# Shaping a minibinder for a Thermococcus FMN reductase

How does a small helical protein grip a surface that is partly oily and partly charged? This site on the NADPH-dependent FMN reductase from Thermococcus mixes nonpolar side chains with arginines, lysines and exposed backbone. A binder has to cover the oily parts while replacing the hydrogen bonds that polar groups give up when water leaves.

Target sequence: MKVKIILGTGREGRESERVARYLLRKAKERFDAELIDVRDYKLCHTHRWKVPPEVEDYRRKIIEADALIIVAPEYNGGFPGELKVLLDTLFEEYEGLPVGIVTVSSVTGGARLLQELKLLATNYRMLPVSWVLFYNVGELFEGDELKGEKYRERVERFFERLEKYAKALKPIKDEVRRELR

Starting binder: GKYEKKAIKMLRKVIDKYQDHGFGLGVTDAELIRDTKEAIKYALKHGFYNYARNLYYILIDVIQIAEARN

The two are predicted to dock like this:
């Protein structure tokens, strides 16, 4: 199972990176997992008719994916603009992909952001199937490890649900891949 | 302040239960709804409107799920 983890912020000092890198390490224990960092795609605006050369790599990774994980911080109740710009470079390539949503917000964990990302995902014909909300990231981690058994269990259950849906949706995703140009 | 610290503690308890509820880890609809309403009431009483708003999104989601089960 090929899992792509999108780190949806380019901001300096991004706490979501710590969460995304933890999830990547744990996902690699179970899956063929890869990080997609929005910072690597220096996009300033929406592209409509022609995928820029720097986005061809992103397109390939999405076409290969059996599941997505979006890791994003809550900025003013919503998602970062750089995430939206990257996501908007594709459309048909997302169809039938199950997505796990991971929100990061220091106080609240980002419950509003979660609902915004669920809605956004369905507009790309992704299926939001699993989510985790991280608050107080500085106290949740010791080095690269989650301190609390509860968060470790939530992450395990998150991956289990994502995997179940990815297996069920694979025939649909394989059909979408055959029809892409 | 002590009021904000308590509001945050109540909010985080709800966030934890919301996630556990979503994963079928021993949190009932009624328990989560009750705790979310209490956290909202406390946040509103003490003027922590952003916390109350965040909790409101949880409450709407849980109520919708509870209604679908009935």
């Amino acid at each position: 199972m090929k899992v792509k983890i999108i780190l949806g912020t380019g901001r300096e000092g991004r706490e979501s990176e710590r969460v995304a890198r933890y999830l990547l390490r744990k996902a690699k224990e179970r899956f063929d997992a890869e990080l997609i960092d929005v910072r690597d795609y220096k996009l300033c605006h929406t592209h409509r008719w022609k995928v820029p050369p720097e986005v061809e790599d992103y397109r390939r990774k999405i076409i290969e994916a059996d599941a997505l994980i979006i890791v994003a911080p809550e900025y003013n109740g919503g998602f970062p603009g750089e995430l939206k710009v990257l996501l908007d470079t594709l459309f048909e390539e997302y169809e039938g992909l199950p997505v796990g949503i991971v929100t990061v917000s220091s106080v609240t964990g980002g419950a509003r952001l979660l609902q915004e990302l669920k809605l956004l995902a369905t507009n790309y014909r992704m299926l939001p199937v699993s989510w985790v909300l991280f608050y107080n990231v500085g106290e949740l981690f010791e080095g690269d490890e989650l301190k609390g058994e509860k968060y470790r269990e939530r992450v395990e259950r998150f991956f289990e649900r994502l995997e179940k849906y990815a297996k069920a949706l694979k025939p649909i995703k394989d059909e979408v891949r055959r029809e892409l140009r | 302040g002590k009021y904000e610290k308590k509001a945050i503690k109540m909010l985080r308890k709800v966030i934890d239960k919301y996630q556990d509820h979503g994963f079928g880890l021993g949190v009932t609809d009624a328990e989560l709804i009750r705790d979310t309403k209490e956290a909202i009431k406390y946040a509103l009483k003490h003027g922590f409107y952003n916390y109350a708003r965040n909790l409101y999104y949880i409450l709407i989601d849980v109520i919708q799920i509870a209604e679908a089960r009935n």

All structures and binding changes here are computational predictions, unconfirmed by measurement.

The binder's first helix lies along the target's Val107, Leu133, Tyr135 and Arg154, while its third helix faces Thr108, Ala111 and Arg112. Below, residues numbered up to 70 belong to the binder and all higher ones to the target. Each variant is built from and compared with the reference, the best design so far, which is initially the starting binder.

## I8F, Q19N, D20N and F23M

Is the variant with I8F, Q19N, D20N and F23M predicted to bind the target more strongly?

Result: No, it appears to bind more weakly, and the reference stays. All four changes lie in the first helix. Phe8 still meets the target's Val107, but Asn19 and Met23 both lose touch with Val132, and neutral Asn20 trades salt bridges to Lys150 and Arg154 for hydrogen bonding to Arg154. Thinner packing and lost charge pairing could both contribute.

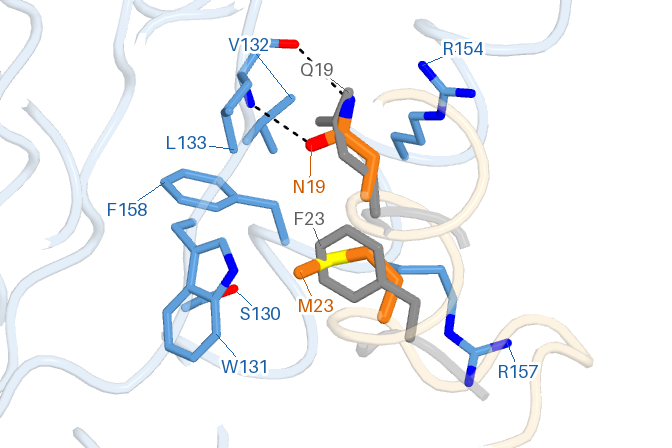
F23M and Q19N near the target's Val132, Leu133 and Arg154, with old side chains gray, new ones orange and target residues blue. Each close-up shows one of several predicted models, with close polar atoms joined by dashes; the text goes by what most predictions agree on, which may be fewer bonds.

## R53E

Is R53E predicted to be a gain-of-affinity change?

Result: Yes, predicted affinity improves, and Glu53 enters the reference. In the third helix, Arg53 holds a positive charge close to the target's Arg112. Glutamate forms a salt bridge there instead, so the gain probably comes from turning repulsion into attraction.

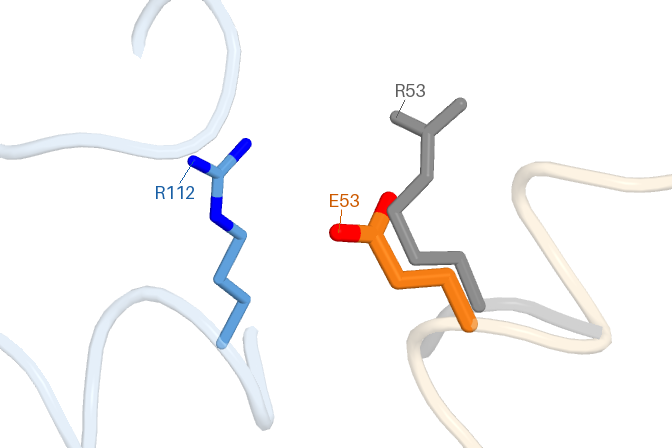
R53E beside the target's Arg112.

## L11R, D16S and Y51A

Do L11R, D16S and Y51A together raise predicted binding?

Result: They don't; they lower it sharply and are dropped. Arg11 swaps packing on the target's Thr108 for a hydrogen bond to the Val107 backbone, which the binder's Arg12 stops bonding to. Ser16 hydrogen-bonds to Lys150 and Arg154 but cannot form aspartate's salt bridge, and Ala51 no longer reaches Val107. No single loss can be blamed.

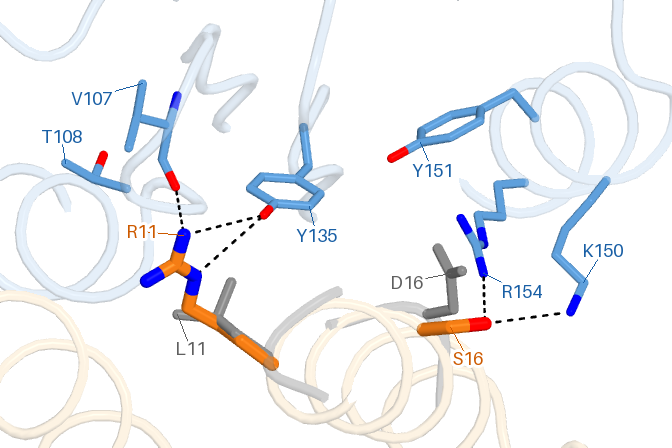
D16S and L11R with the target's Val107, Thr108, Tyr135, Lys150 and Arg154.

## Q19F

Is the Q19F variant predicted to bind more strongly?

Result: No, it appears comparable, so Gln19 stays. In the first helix, this glutamine hydrogen-bonds to the target's Tyr151 and the Leu133 backbone. Phenylalanine gives up those bonds and rests against Trp131, Arg154 and Arg157, while the binder's Asp20 loses its salt bridges and Asp16 gains one with Lys150. The gains and losses seem to cancel.

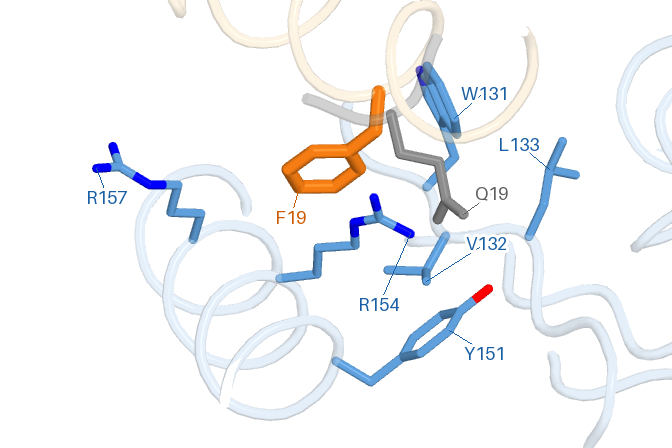
Q19F among the target's Trp131, Leu133, Tyr151, Arg154 and Arg157.

## Y18F

Is Y18F expected to be a gain-of-affinity change?

Result: No, predicted affinity is essentially unchanged, and Tyr18 stays. Without its hydroxyl, this first-helix ring keeps contact with the target's Leu114 but leaves Leu133. The hydroxyl seems to add little in this setting.

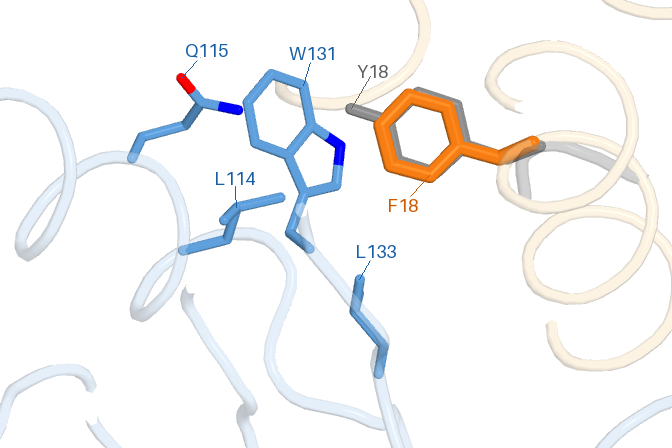
Y18F near the target's Leu114, Gln115 and Leu133.

## L11I, I15L, E53D and N54Q

Do L11I, I15L, E53D and N54Q together raise predicted binding?

Result: They don't; they lower it, and the reference stands. The longer Gln54 reaches the target's Glu74 and the Arg112 backbone, and Leu15 adds contact with Thr108. However, Ile11 only grazes Val107 and Thr108, Asp53 hardly reaches Arg112, and the binder's Arg12 loses its bonds to the target backbone. A helpful change could be hidden in this mixture.

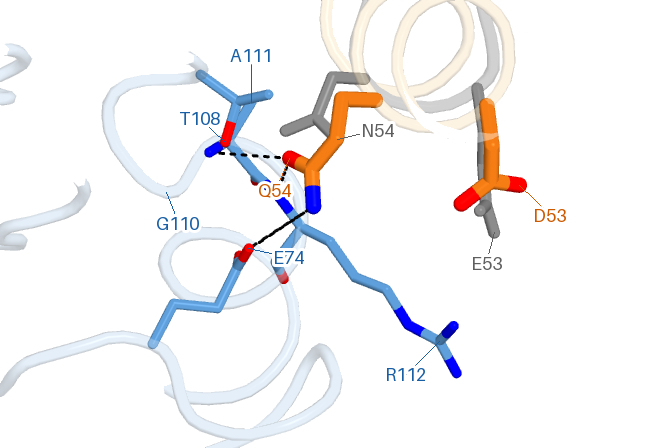
N54Q and E53D with the target's Glu74, Thr108, Ala111 and Arg112.

## Q19E, Y51I and N54S

Is the variant with Q19E, Y51I and N54S predicted to bind more strongly?

Result: No, it appears to bind far more weakly and is set aside. Glu19 keeps the bond to the target's Leu133 backbone but forms no salt bridge, despite the arginines nearby. In the third helix, Ile51 makes only glancing contact with Val107, and the short Ser54 loses asparagine's hydrogen bonds to Thr108 and the Ala111 backbone. Both helices seem to loosen their hold.

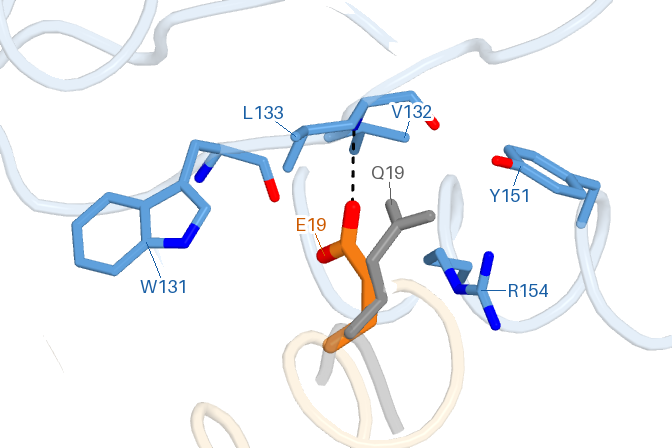
Q19E near the target's Val132, Leu133, Tyr151 and Arg154.

## Q19F, G22S and N54Q

Is the combination of Q19F, G22S and N54Q a predicted gain in affinity?

Result: Yes, modelled affinity improves, and all three changes join the reference. Phe19 again lies against the target's Trp131. Near the end of the first helix, Ser22 adds packing and a hydrogen bond to Trp131 where glycine has no side chain. Gln54 extends its hydrogen bonding to Glu74 and the Arg112 backbone. Since Q19F alone is neutral, the gain probably involves one or both of the other changes.

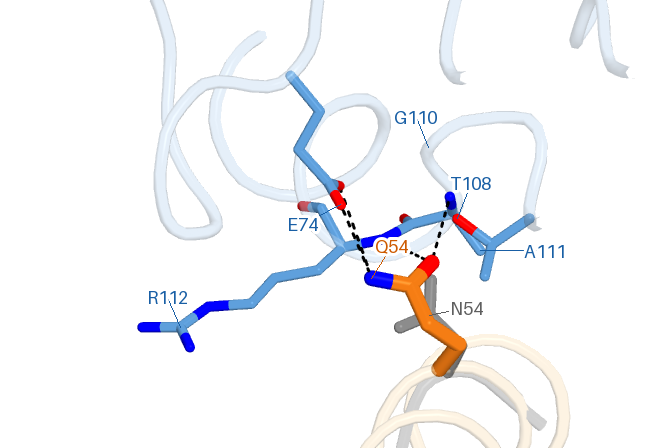
N54Q among the target's Glu74, Thr108, Ala111 and Arg112.

## R12Y, Q54Y and D61I

Do R12Y, Q54Y and D61I together raise predicted binding?

Result: They don't; they lower it greatly, and none is kept. In the reference, Arg12 and Gln54 hydrogen-bond to the backbone of the target's loop region from Ser106 to Arg112, and Asp61 pairs with Lys118. The variant has no reliably predicted placement, so its contacts cannot be read. Bulky rings may fit poorly against this backbone, but that is conjecture.

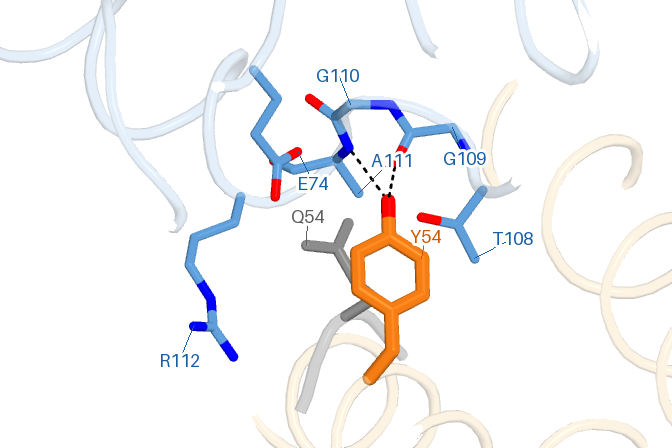
Q54Y with the target's Glu74, Thr108, Gly110, Ala111 and Arg112.

## D16V

Is the D16V variant predicted to bind more strongly?

Result: No, it appears to bind much more weakly, so Asp16 stays. From the middle of the first helix, aspartate hydrogen-bonds to the target's Tyr135 and forms salt bridges with Lys150 and Arg154. Valine merely touches Arg154. The carboxylate is probably an anchor, which also fits the poor showing of the Ser16 variant.

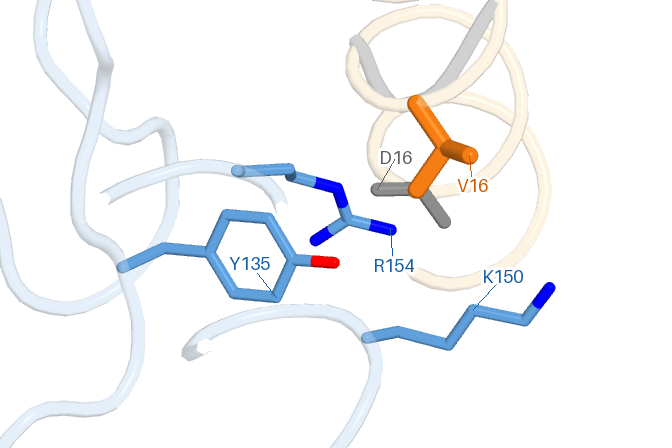
D16V facing the target's Tyr135, Lys150 and Arg154.

## E53D

Is E53D a gain-of-affinity change in the model?

Result: No, predicted affinity holds level, and Glu53 stays. Although shorter, aspartate keeps the salt bridge to the target's Arg112 in this variant. Charge seems to matter more than length here.

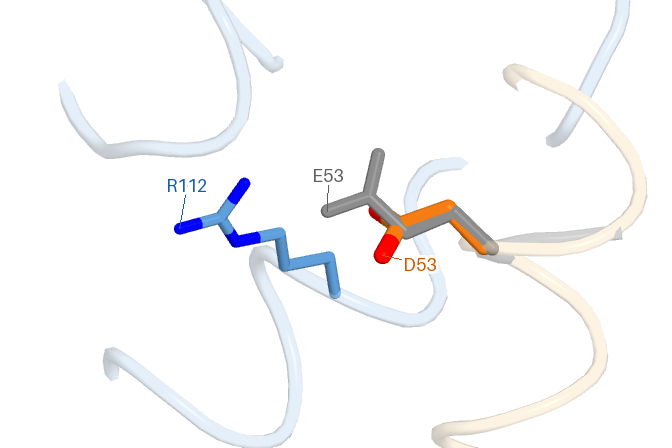
E53D beside the target's Arg112.

## R12Q, F19Q, Q54N and R69N

Do R12Q, F19Q, Q54N and R69N together raise predicted binding?

Result: They don't; it is flat, and the reference is retained. Gln12 keeps the bond to the target's Val107 backbone and the contact with Tyr135. Gln19 replaces ring packing with bonds to the Trp131 and Leu133 backbone, Asn54 falls short of Glu74, and position 69 stays off the interface. Arg12, Phe19 and Gln54 are evidently replaceable as a set, though opposing effects may be cancelling.

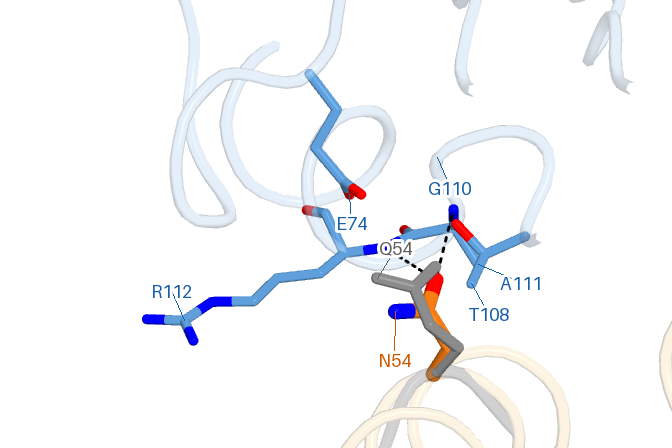
Q54N with the target's Glu74, Thr108, Ala111 and Arg112.

## R12H

Is the R12H variant predicted to bind more strongly?

Result: Yes, it appears to bind more strongly and becomes the reference. Histidine preserves this first-helix position's bond to the target's Val107 backbone and its packing on Tyr135, but lets go of Ser106 and Asn136. The binder's Tyr57 gains contact with Ala111. These contacts do not clearly explain the gain; perhaps a compact, mostly neutral ring costs less to hold in place than a flexible, charged arginine.

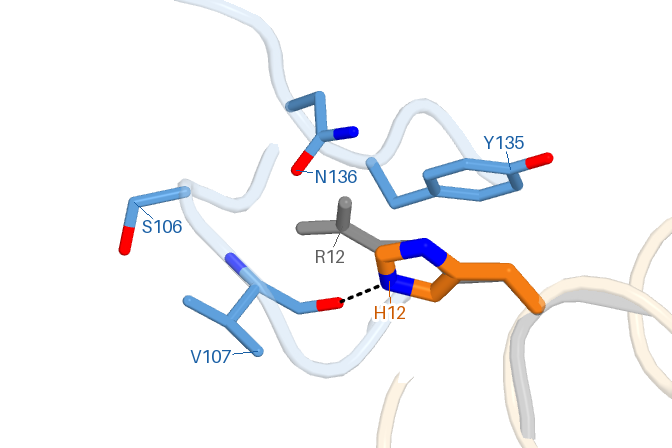
R12H with the target's Ser106, Val107, Tyr135 and Asn136.

## R69H

Is R69H predicted to be a gain-of-affinity change?

Result: No, computed affinity stays about the same, and Arg69 remains. At the far end of the third helix, neither side chain makes lasting contact with the target, which probably explains the indifference.

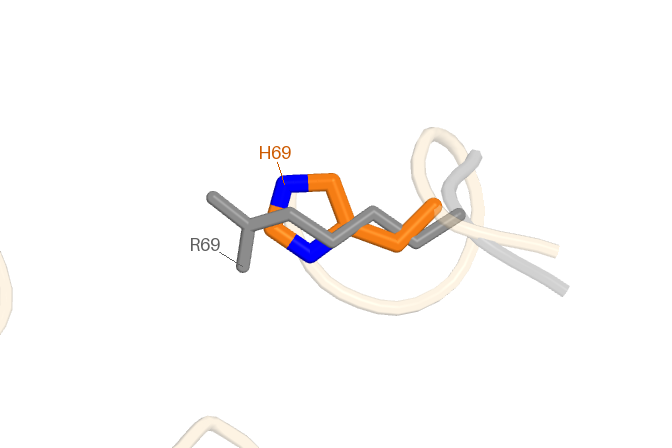
R69H, with no target residue close enough to be drawn.

## F23W, H46Y, E53D and I60K

Do F23W, H46Y, E53D and I60K together raise predicted binding?

Result: They do, and all four are carried forward. At the end of the first helix, Phe23 rests on the target's Arg157 and Arg161. The larger Trp23 keeps both, spreads onto Ser130 and Trp131, and hydrogen-bonds to the Arg157 backbone. Asp53 maintains its salt bridge, while Tyr46 and Lys60 have no stable target contact. Tryptophan is a plausible contributor, but this variant does not isolate it.

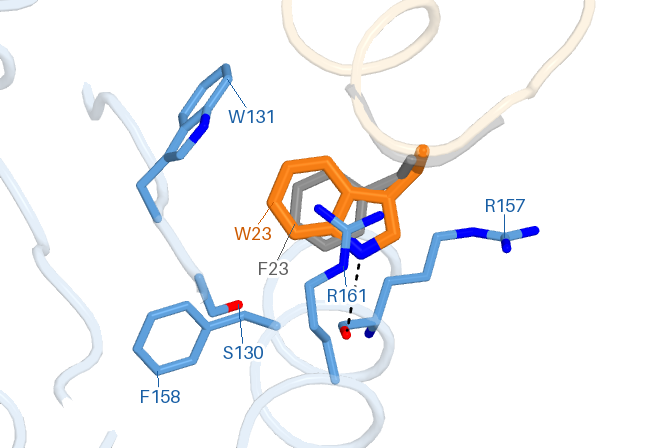
F23W against the target's Ser130, Trp131, Arg157 and Arg161.

## W23S

Is the W23S variant predicted to bind more strongly?

Result: No, it appears to bind more weakly, so Trp23 stays. Serine keeps none of tryptophan's contacts, and the neighbouring Ser22 loses its backbone bond to the target's Arg161. This patch seems to reward a large, flat side chain that can lie against the arginines.

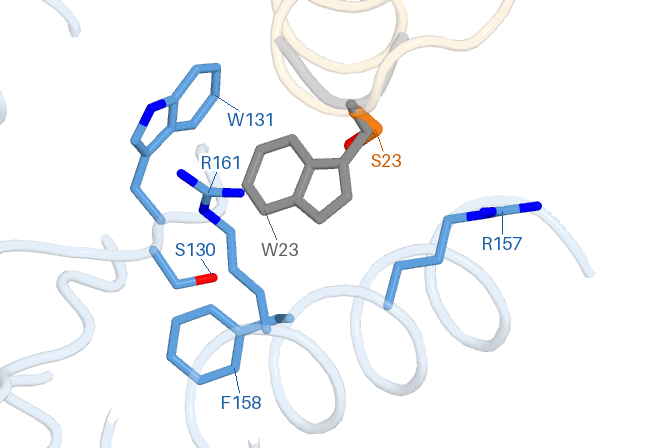
W23S near the target's Ser130, Trp131, Arg157 and Arg161.

## L11I, F19N, W23F and Y46H

Is the combination of L11I, F19N, W23F and Y46H a predicted gain in affinity?

Result: No, it reduces expected affinity and is discarded. Ile11 again only brushes the target's Val107 and Thr108. Asn19 bonds to the Leu133 backbone but leaves Trp131, and Phe23 shifts toward Val132 and Phe158, lacking the ring nitrogen that can donate a hydrogen bond. His46 stays off the interface. Lost coverage of Trp131 may matter, though Asp16 also loses its salt bridge to Lys150.

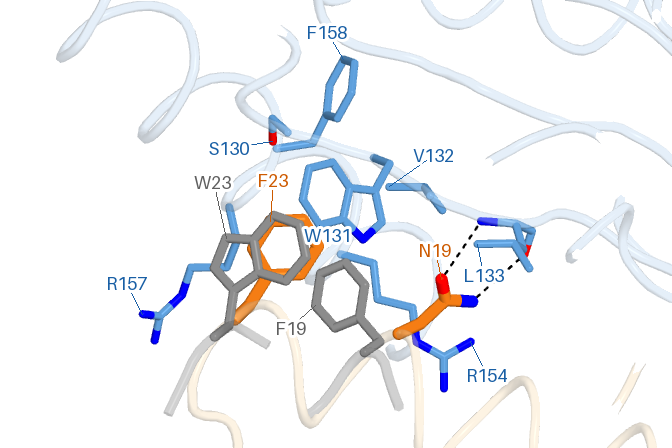
W23F and F19N among the target's Trp131, Val132, Leu133, Arg157 and Phe158.

## L11F

Does L11F raise predicted binding?

Result: It doesn't; it lowers it, and Leu11 stays. Phenylalanine still touches the target's Thr108, but the binder's Tyr51 loses contact with Val107 and Gln54 no longer packs against Thr108. The larger ring may crowd the spot where the first and third helices meet this loop.

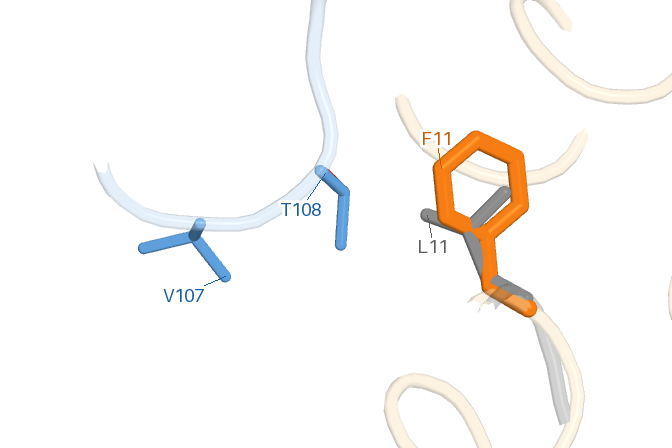
L11F beside the target's Val107 and Thr108.

## The final design

The best design overall is the one formed by adding F23W, H46Y, E53D and I60K. It differs from the start by R12H, Q19F, G22S, F23W, H46Y, R53D, N54Q and I60K. It is predicted to bind far better than the starting binder, and its interface is modelled with confidence.

Final binder: GKYEKKAIKMLHKVIDKYFDHSWGLGVTDAELIRDTKEAIKYALKYGFYNYADQLYYILKDVIQIAEARN

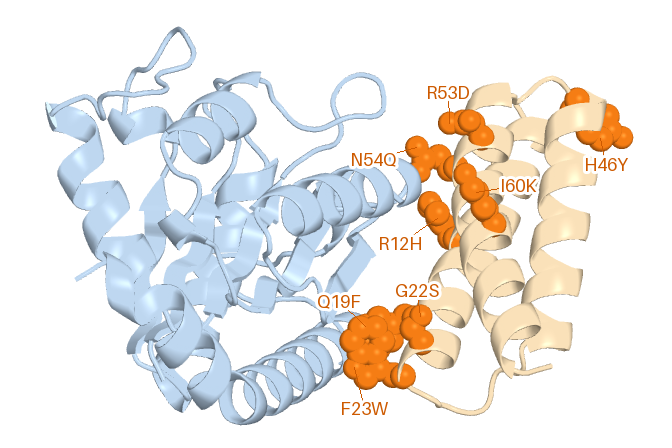
The whole final complex, with the target pale blue, the binder pale orange and the side chains that differ from the start as orange spheres.

## What this target wants from a binder

The predictions favor acids opposite the target's positive charges: aspartate at binder position 16 for Lys150 and Arg154, and either aspartate or glutamate at 53 for Arg112. They also favor a broad aromatic at 23, with tryptophan covering Trp131, Arg157 and Arg161. Beside it, the best design has a small polar Ser22 and aromatic rings at 18 and 19, although 19 also tolerates glutamine.

Around the target's Val107 and Thr108, the predictions favor a close fit, with leucine at 11 and a compact hydrogen-bond donor, histidine, at 12. Tyr51 and an amide at 54 bonded to the target backbone complete this region, though their support comes only from combined changes.

The clearest things to avoid are a nonpolar replacement for Asp16, a positive charge at 53, a tiny side chain at 23 and a bulky ring at 11. Changing position 69, away from the interface, brings no predicted benefit.